# Mutating a minibinder against a Halapricum TetR/AcrR family regulator

The target was a TetR/AcrR family transcriptional regulator from Halapricum.

Target sequence: MDVPTGDPAGELSETRRELIEATRDAMCKHGFADLTMQAIADESKKSKAALHYHFDTKAELLAETLSYLLAEFIEEVDTGPKGDPEARLRALTEAQLFGPDGRDGDSSDHWEYHAMLIEIQSHAPHDETFAQQFTANYEYVRGLYADIIRNGIEQGVFEPVDPDRTAAHILAAIKGARVHHVTTEREDVAATVYDALIKQVLEPLRA

Starting binder: MSESEREDYRKLQEAARKIQKKLQEAREKGTKPDLIPDLIKILEILDTMGFYDGVFIFQFIFILIFFF

A model of the two together, with the target as the first chain:
């Protein structure tokens, strides 16, 4: 996200952006428990006093950093009518299979978290609260896919398919790939499923 | 996993759901959501769980919000 420059608000936004980037880097180096305002200051070109000028607490700074990163990700996969729906489907599918850094990023942490998530989800058949939470989560992600597909149909870019069914199909393939990746010794399942989704689902959507 | 761990995960999922709702409302209205209170709550829960590493925190929050 670009921030205007050449005015006081723009200059302060630039300083906040630099601090946000330094915070991300410091978190990667130190972990959350060992992260201090001094460690973040060391990572940035700014003093500890400059950090406190902009942020009252470490938690506030970290939340701002996460909010910024979430906003960047959402803008990349935005389901609005102005977007390129094919590119957005590809970006969201790549993130779902490889993590927010995409296919070329380090995905080791992504898979460790999915292994943990599968364990939690195993409780859903016998825990109504988890079942309700995972239902809502599924519906949210399916909605993101369906909205991109619906917008593409409205733009005339996609064939007039059923968006909800197509989204459900894509998510089932993604979930299957994750389960196989986590529970087997195969290293190529995510890439194989990504390529199959591109060729067998996304490309045929083209009007 | 323990009852305490299950309760912590329920709280994390609840906070993530609030973020999802805010993101959807913001998209519908063309506004920017205020996620700071919800993210602070997630960070506080993760801190009490002792379950964190800087790299894991970013990946975990994305998974919590955007993955099922």

All structures and outcomes here were computed rather than measured, and real binding may differ.

## Helices 1 and 2 of the binder

L23K was predicted to hurt binding badly. The binder's Leu23, in helix 1, had rested on target Ile74, and the mutant could not be placed reliably. A charge was probably unwelcome on this hydrophobic patch.

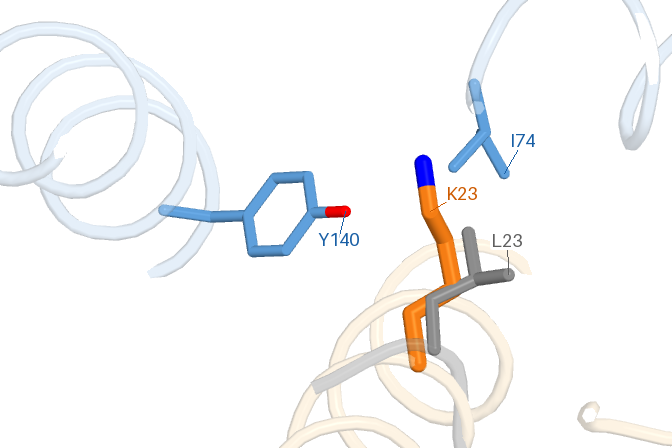
L23K laid onto the parent's pose near target Ile74 and Tyr140, with the old side chain gray, the new one orange and target residues blue. Dashes in these pictures mark polar contacts in a single prediction; only those that persist from model to model count as bonds in the text.

With L39H+F60V, the modelled grip loosened sharply, again leaving no trustworthy pose. In helix 2, Leu39 had covered target Ala63, Leu66, Ser67 and Leu70; in helix 3, Phe60 had lain against target Tyr113 and Met116. Either the polar histidine or the smaller valine could have spoiled the packing.

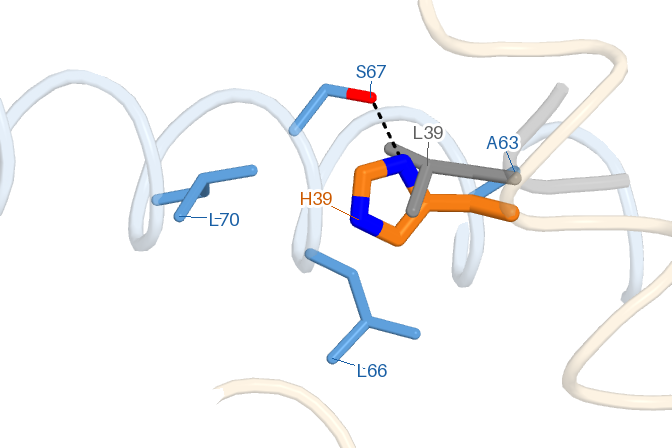
L39H with target Ala63, Leu66, Ser67 and Leu70.

Recognition was expected to improve with L23F, which became the parent. The ring kept target Ile74 and also reached Leu70, while the binder's Arg27 gained a salt bridge to target Asp78. Unlike lysine, phenylalanine preserved the patch's nonpolar character.

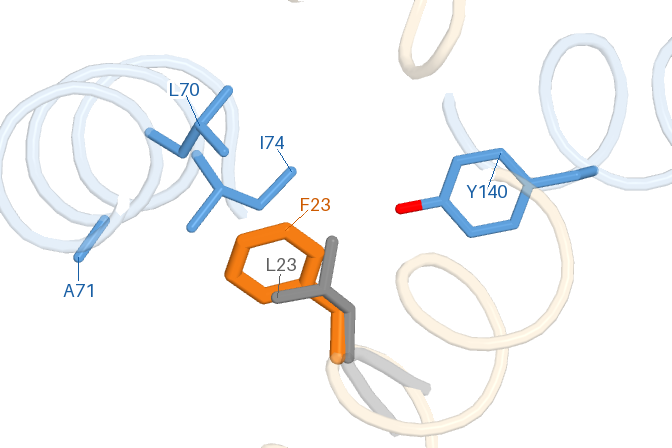
L23F with target Leu70, Ala71, Ile74 and Tyr140.

I40A seemed to hurt predicted binding. Ile40 of helix 2 had only grazed target Ala59, Glu60 and Ala63, and alanine grazed just Ala63. Such faint contacts hardly explained the loss, though isoleucine may have supported neighboring side chains.

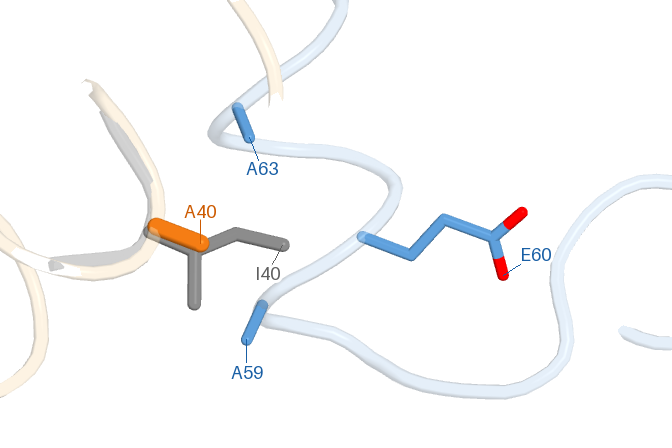
I40A with target Ala59, Glu60 and Ala63.

## Helix 3 and its flanking loops

The computed grip of F56M+F67R loosened. In the loop before helix 3, methionine kept little of Phe56's contact with target Asp109. In the tail, Phe67 had nestled among target Ala95, Gln96, Gly99, His110 and His114; arginine instead met Leu117, Asn137 and Val141. Its hydrogen bonds to target Asn137 and Arg178 apparently did not make up for two lost rings.

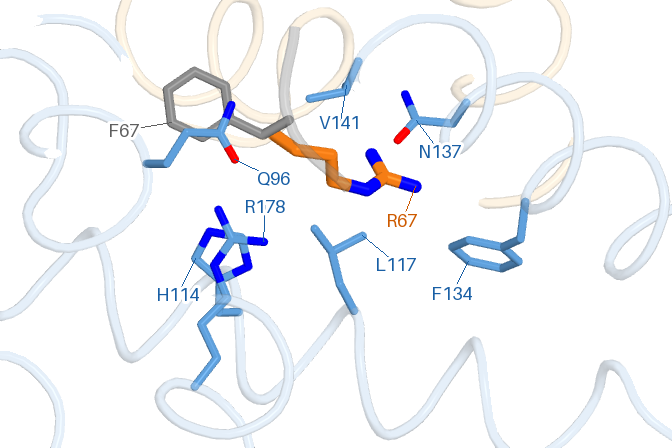
F67R with target Gln96, His114, Leu117, Asn137, Val141 and Arg178.

With F58W, predicted recognition improved greatly, and this mutant became the parent. Phe58 of helix 3 had touched target Arg24, Met27 and Leu66. Tryptophan kept Leu66 and traded the others for Leu69, Leu70 and Pro100, suggesting that its larger ring filled this hydrophobic pocket better.

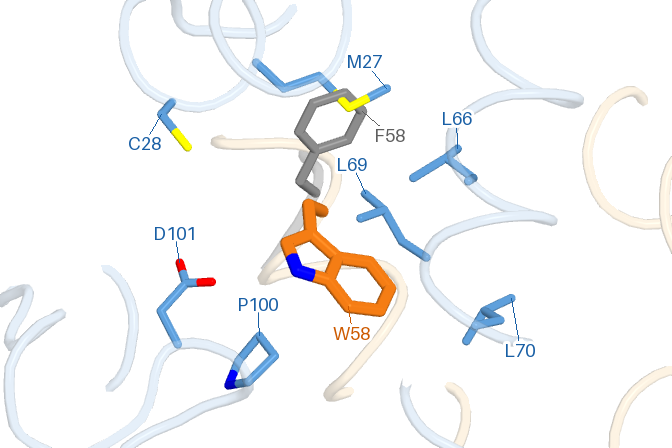
F58W with target Met27, Leu66, Leu69, Leu70 and Pro100.

F68V seemed not to matter for modelled binding and was not kept. The terminal Phe68 had only brushed target Asn137. Valine packed against Asn137, Tyr138 and Val141, and its backbone hydrogen-bonded to target Lys175 and Arg178, but these extra contacts brought no evident benefit.

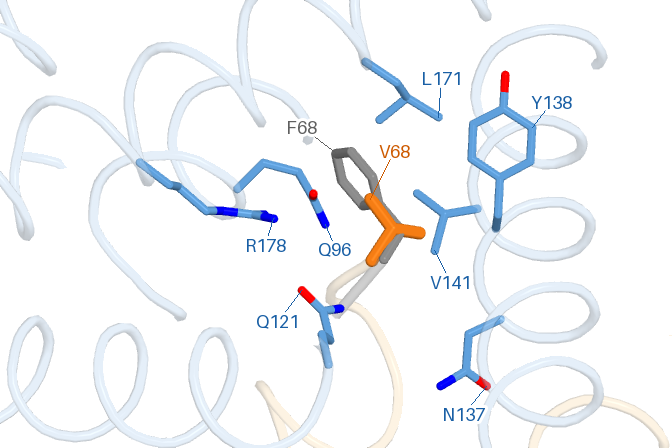
F68V with target Asn137, Tyr138, Val141 and Arg178.

## Contacts across the three helices

Q24K+L39F had a much looser predicted grip. Lysine lost the contact that Gln24 of helix 1 had made with target Tyr140. Phe39 met the same target residues as leucine, but the neighboring binder residues Leu35, Ile36 and Leu43 each lost a contact. The ring may have crowded helix 2, although the lysine could also have been responsible.

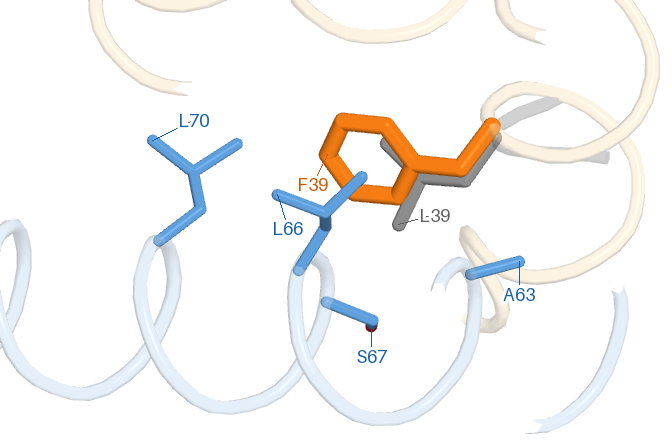
L39F with target Ala63, Leu66, Ser67 and Leu70.

Recognition was expected to deteriorate severely with R6M+D47L, which gave no dependable pose. Arg6 of helix 1 had leaned on target Phe130, and Asp47 of helix 2 had skimmed target Phe32. Both mutations removed a charge, but those modest contacts left the size of the loss unexplained.

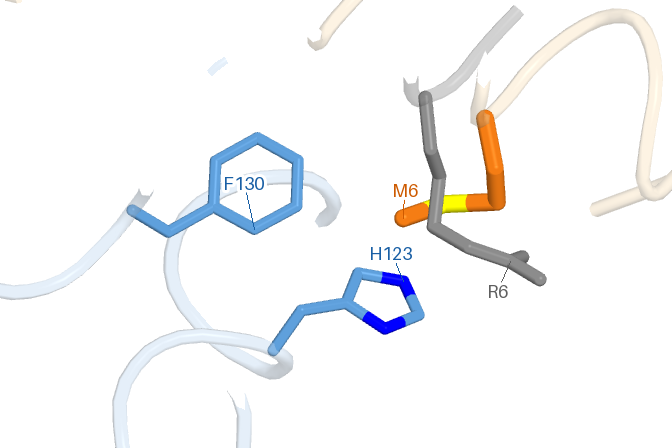
R6M with target His123 and Phe130.

L43I+Q59H appeared to hurt computed binding. In helix 2, isoleucine kept target Ala59, Leu62 and Ala63 but lost Leu43's contacts with Phe32 and Leu66. In helix 3, histidine retained Gln59's partners, target Pro100 and Tyr113, and added Phe32, Asp109 and a hydrogen bond to His110. Poorer packing by the β-branched isoleucine possibly outweighed those additions.

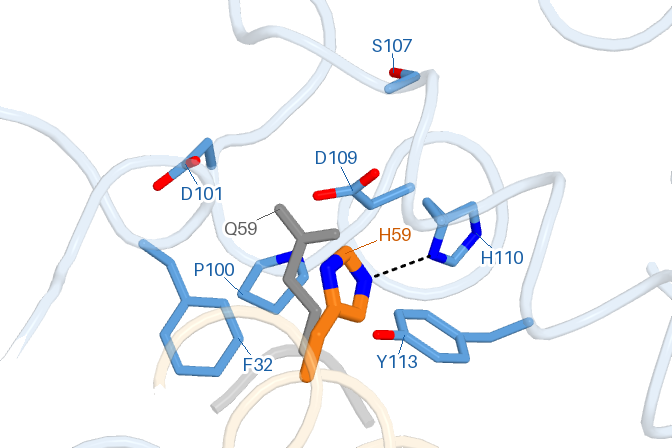
Q59H with target Phe32, Pro100, Asp109, His110 and Tyr113.

The modelled grip of Q24F+F60I was far weaker. Phe24 found no stable partner in place of target Tyr140, and Ile60 held target Tyr113 but lost Met116. Either loss could have mattered.

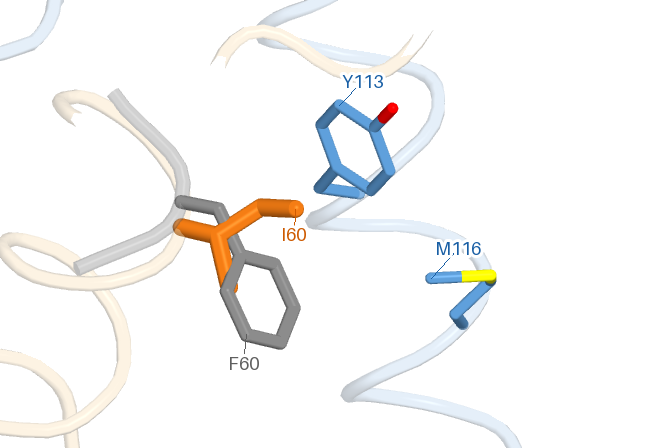
F60I with target Tyr113 and Met116.

With F60L+I63L, predicted recognition deteriorated markedly. Leu60 likewise kept target Tyr113 and lost Met116. Further along helix 3, Ile63 had touched target His110, Tyr113 and His114, and leucine gave up His110. Every aliphatic replacement of Phe60 had now accompanied a large drop, hinting that the ring mattered, though none was tested alone.

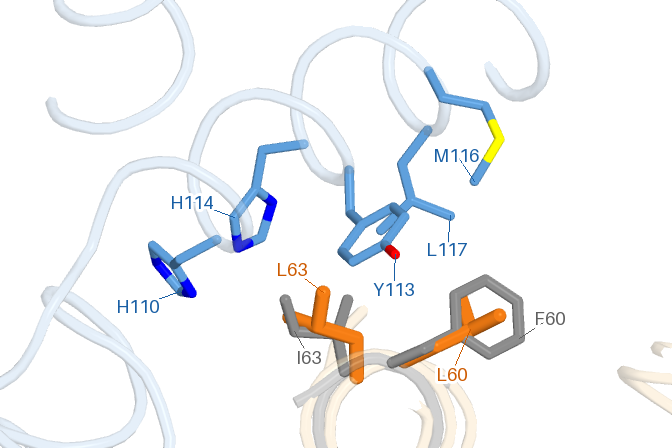
I63L and F60L with target His110, Tyr113, His114 and Met116.

Y9F+I63G seemed to help predicted binding and became the parent. Tyr9 of helix 1 had contacted target Ile120 and Phe130; without the hydroxyl, the ring lay against Met116, Ile120 and Phe134, a fittingly nonpolar set. Gly63 gave up isoleucine's packing but made a backbone hydrogen bond to target Tyr113, perhaps by allowing a closer approach. Neither mutation could be credited separately.

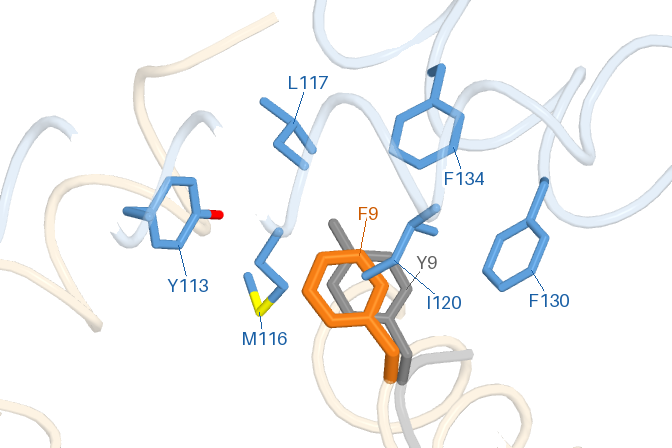
Y9F with target Met116, Ile120, Phe130 and Phe134.

## The face of helix 1

The computed grip of F23V neither tightened nor loosened, so Phe23 stayed. Both side chains touched target Ile74, though the binder's Phe66 lost that contact in the mutant. Given the leucine and lysine results, being nonpolar seemed the main requirement here, with no simple dependence on size.

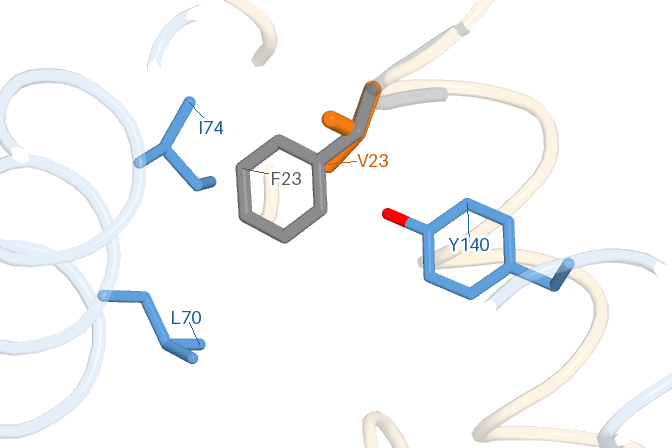
F23V with target Leu70, Ile74 and Tyr140.

Recognition was expected to continue unaltered with E14A, which was left out. Glutamate and alanine both just skimmed target Gln133, as would suit a peripheral position. The binder's Arg27 also lost its salt bridge to target Asp147, at no apparent cost.

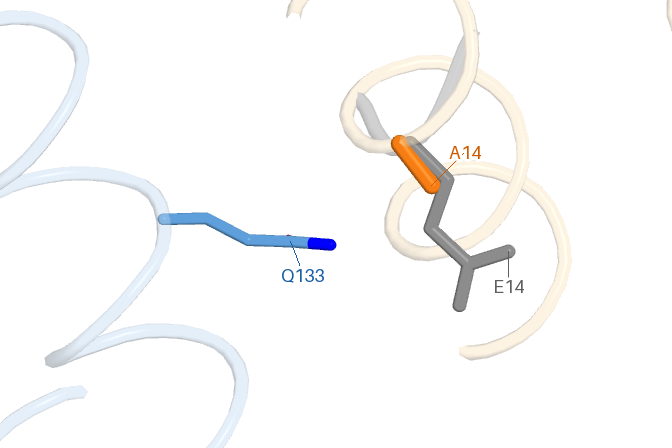
E14A with target Gln133.

R10K+Q13L made no real difference to predicted binding, and the parent stood. Lysine preserved Arg10's salt bridge to target Asp127 and its packing on Thr129 and Phe130. Leu13 added target Phe130 and Phe134 to glutamine's contact with Gln133, but the binder's Phe9 lost Phe134, so the gain may have been merely an exchange.

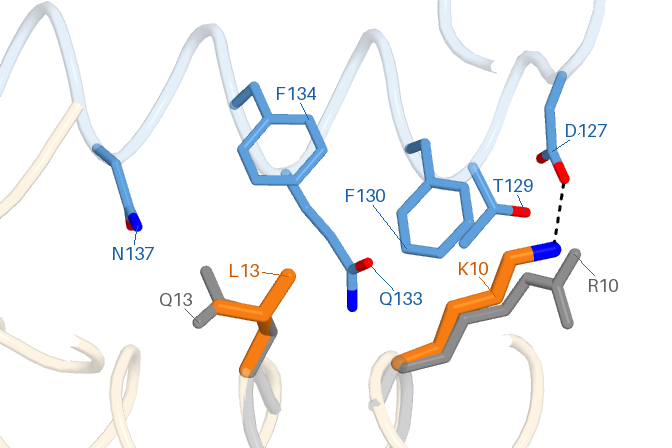
R10K and Q13L with target Asp127, Thr129, Phe130, Gln133 and Phe134.

## Helix 3 and the start of helix 1

With I61W+F66L, the modelled grip loosened drastically and no reliable pose emerged. Ile61 had touched target Leu66, while Phe66 had sat among target Leu70, Phe73, Ile74, Tyr140 and Leu144. Tryptophan may have been too bulky for the first site, or leucine too small for the second.

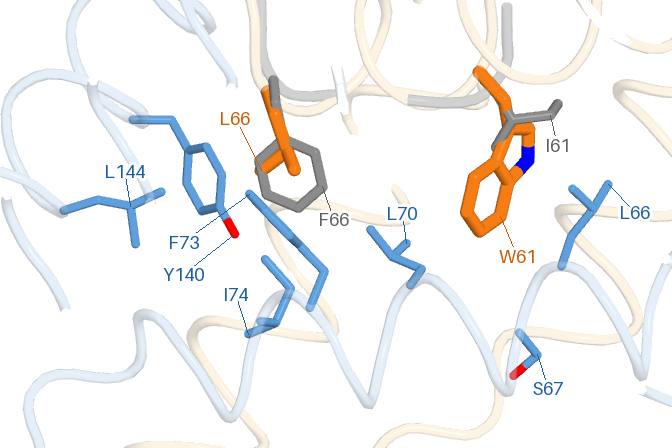
F66L and I61W with target Leu66, Leu70, Phe73, Ile74, Tyr140 and Leu144.

Predicted recognition deteriorated with R6Y+F62L. Tyrosine kept Arg6's partners, target His123 and Phe130, adding Ile120 and a hydrogen bond to His123. Leucine kept Phe62's contacts with target Phe73 and Pro100 but lost Ala95. The binder's Asp53 also lost its backbone hydrogen bonds to target Phe32 and Ala33, so the cause could not be pinned to one change.

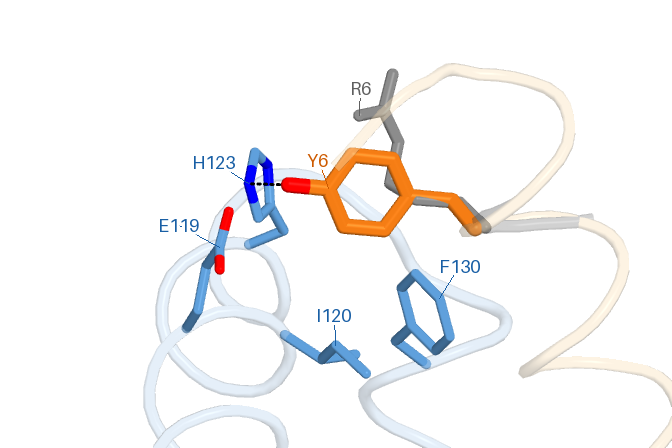
R6Y with target Glu119, Ile120, His123 and Phe130.

## What the target wants from a binder

The best design carried Y9F+L23F+F58W+I63G. It had a confidently modelled interface and was predicted to bind far better than the starting binder.

Its sequence: MSESEREDFRKLQEAARKIQKKFQEAREKGTKPDLIPDLIKILEILDTMGFYDGVFIWQFIFGLIFFF

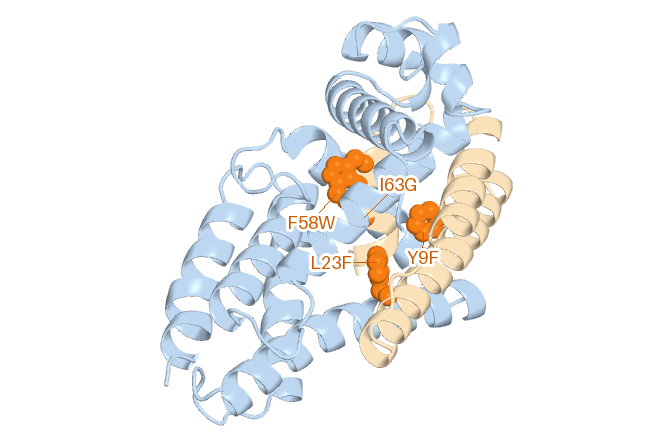
The final complex, with the target pale blue, the binder pale orange and the side chains that differ from the start as orange spheres.

The predictions favored a largely hydrophobic interface built around helix 3. The clearest single gain was Trp58, against target Leu66, Leu69, Leu70 and Pro100. Paired mutations gave less direct support for keeping the binder's Phe60 on target Tyr113 and Met116, its Phe62 and Phe66 around target Phe73, and its Phe56 and Phe67 in the flanking loops.

On helix 1, the models favored a nonpolar residue at position 23 against target Ile74, and Phe9 together with Gly63 in helix 3. Positions 14 and 68 were tolerant, as was the Lys10 and Leu13 pair, which preserved the salt bridge to target Asp127. On helix 2, the predictions supported retaining Ile40 and, less directly, Leu39 and Leu43 along the target's Ala63 helix.

The changes to avoid were lysine at position 23, alanine at 40 and, judging from double mutants, rings at 39, smaller side chains in place of the helix 3 phenylalanines, and replacement of Arg6 or Gln24. Extra contacts alone did not guarantee better predicted binding.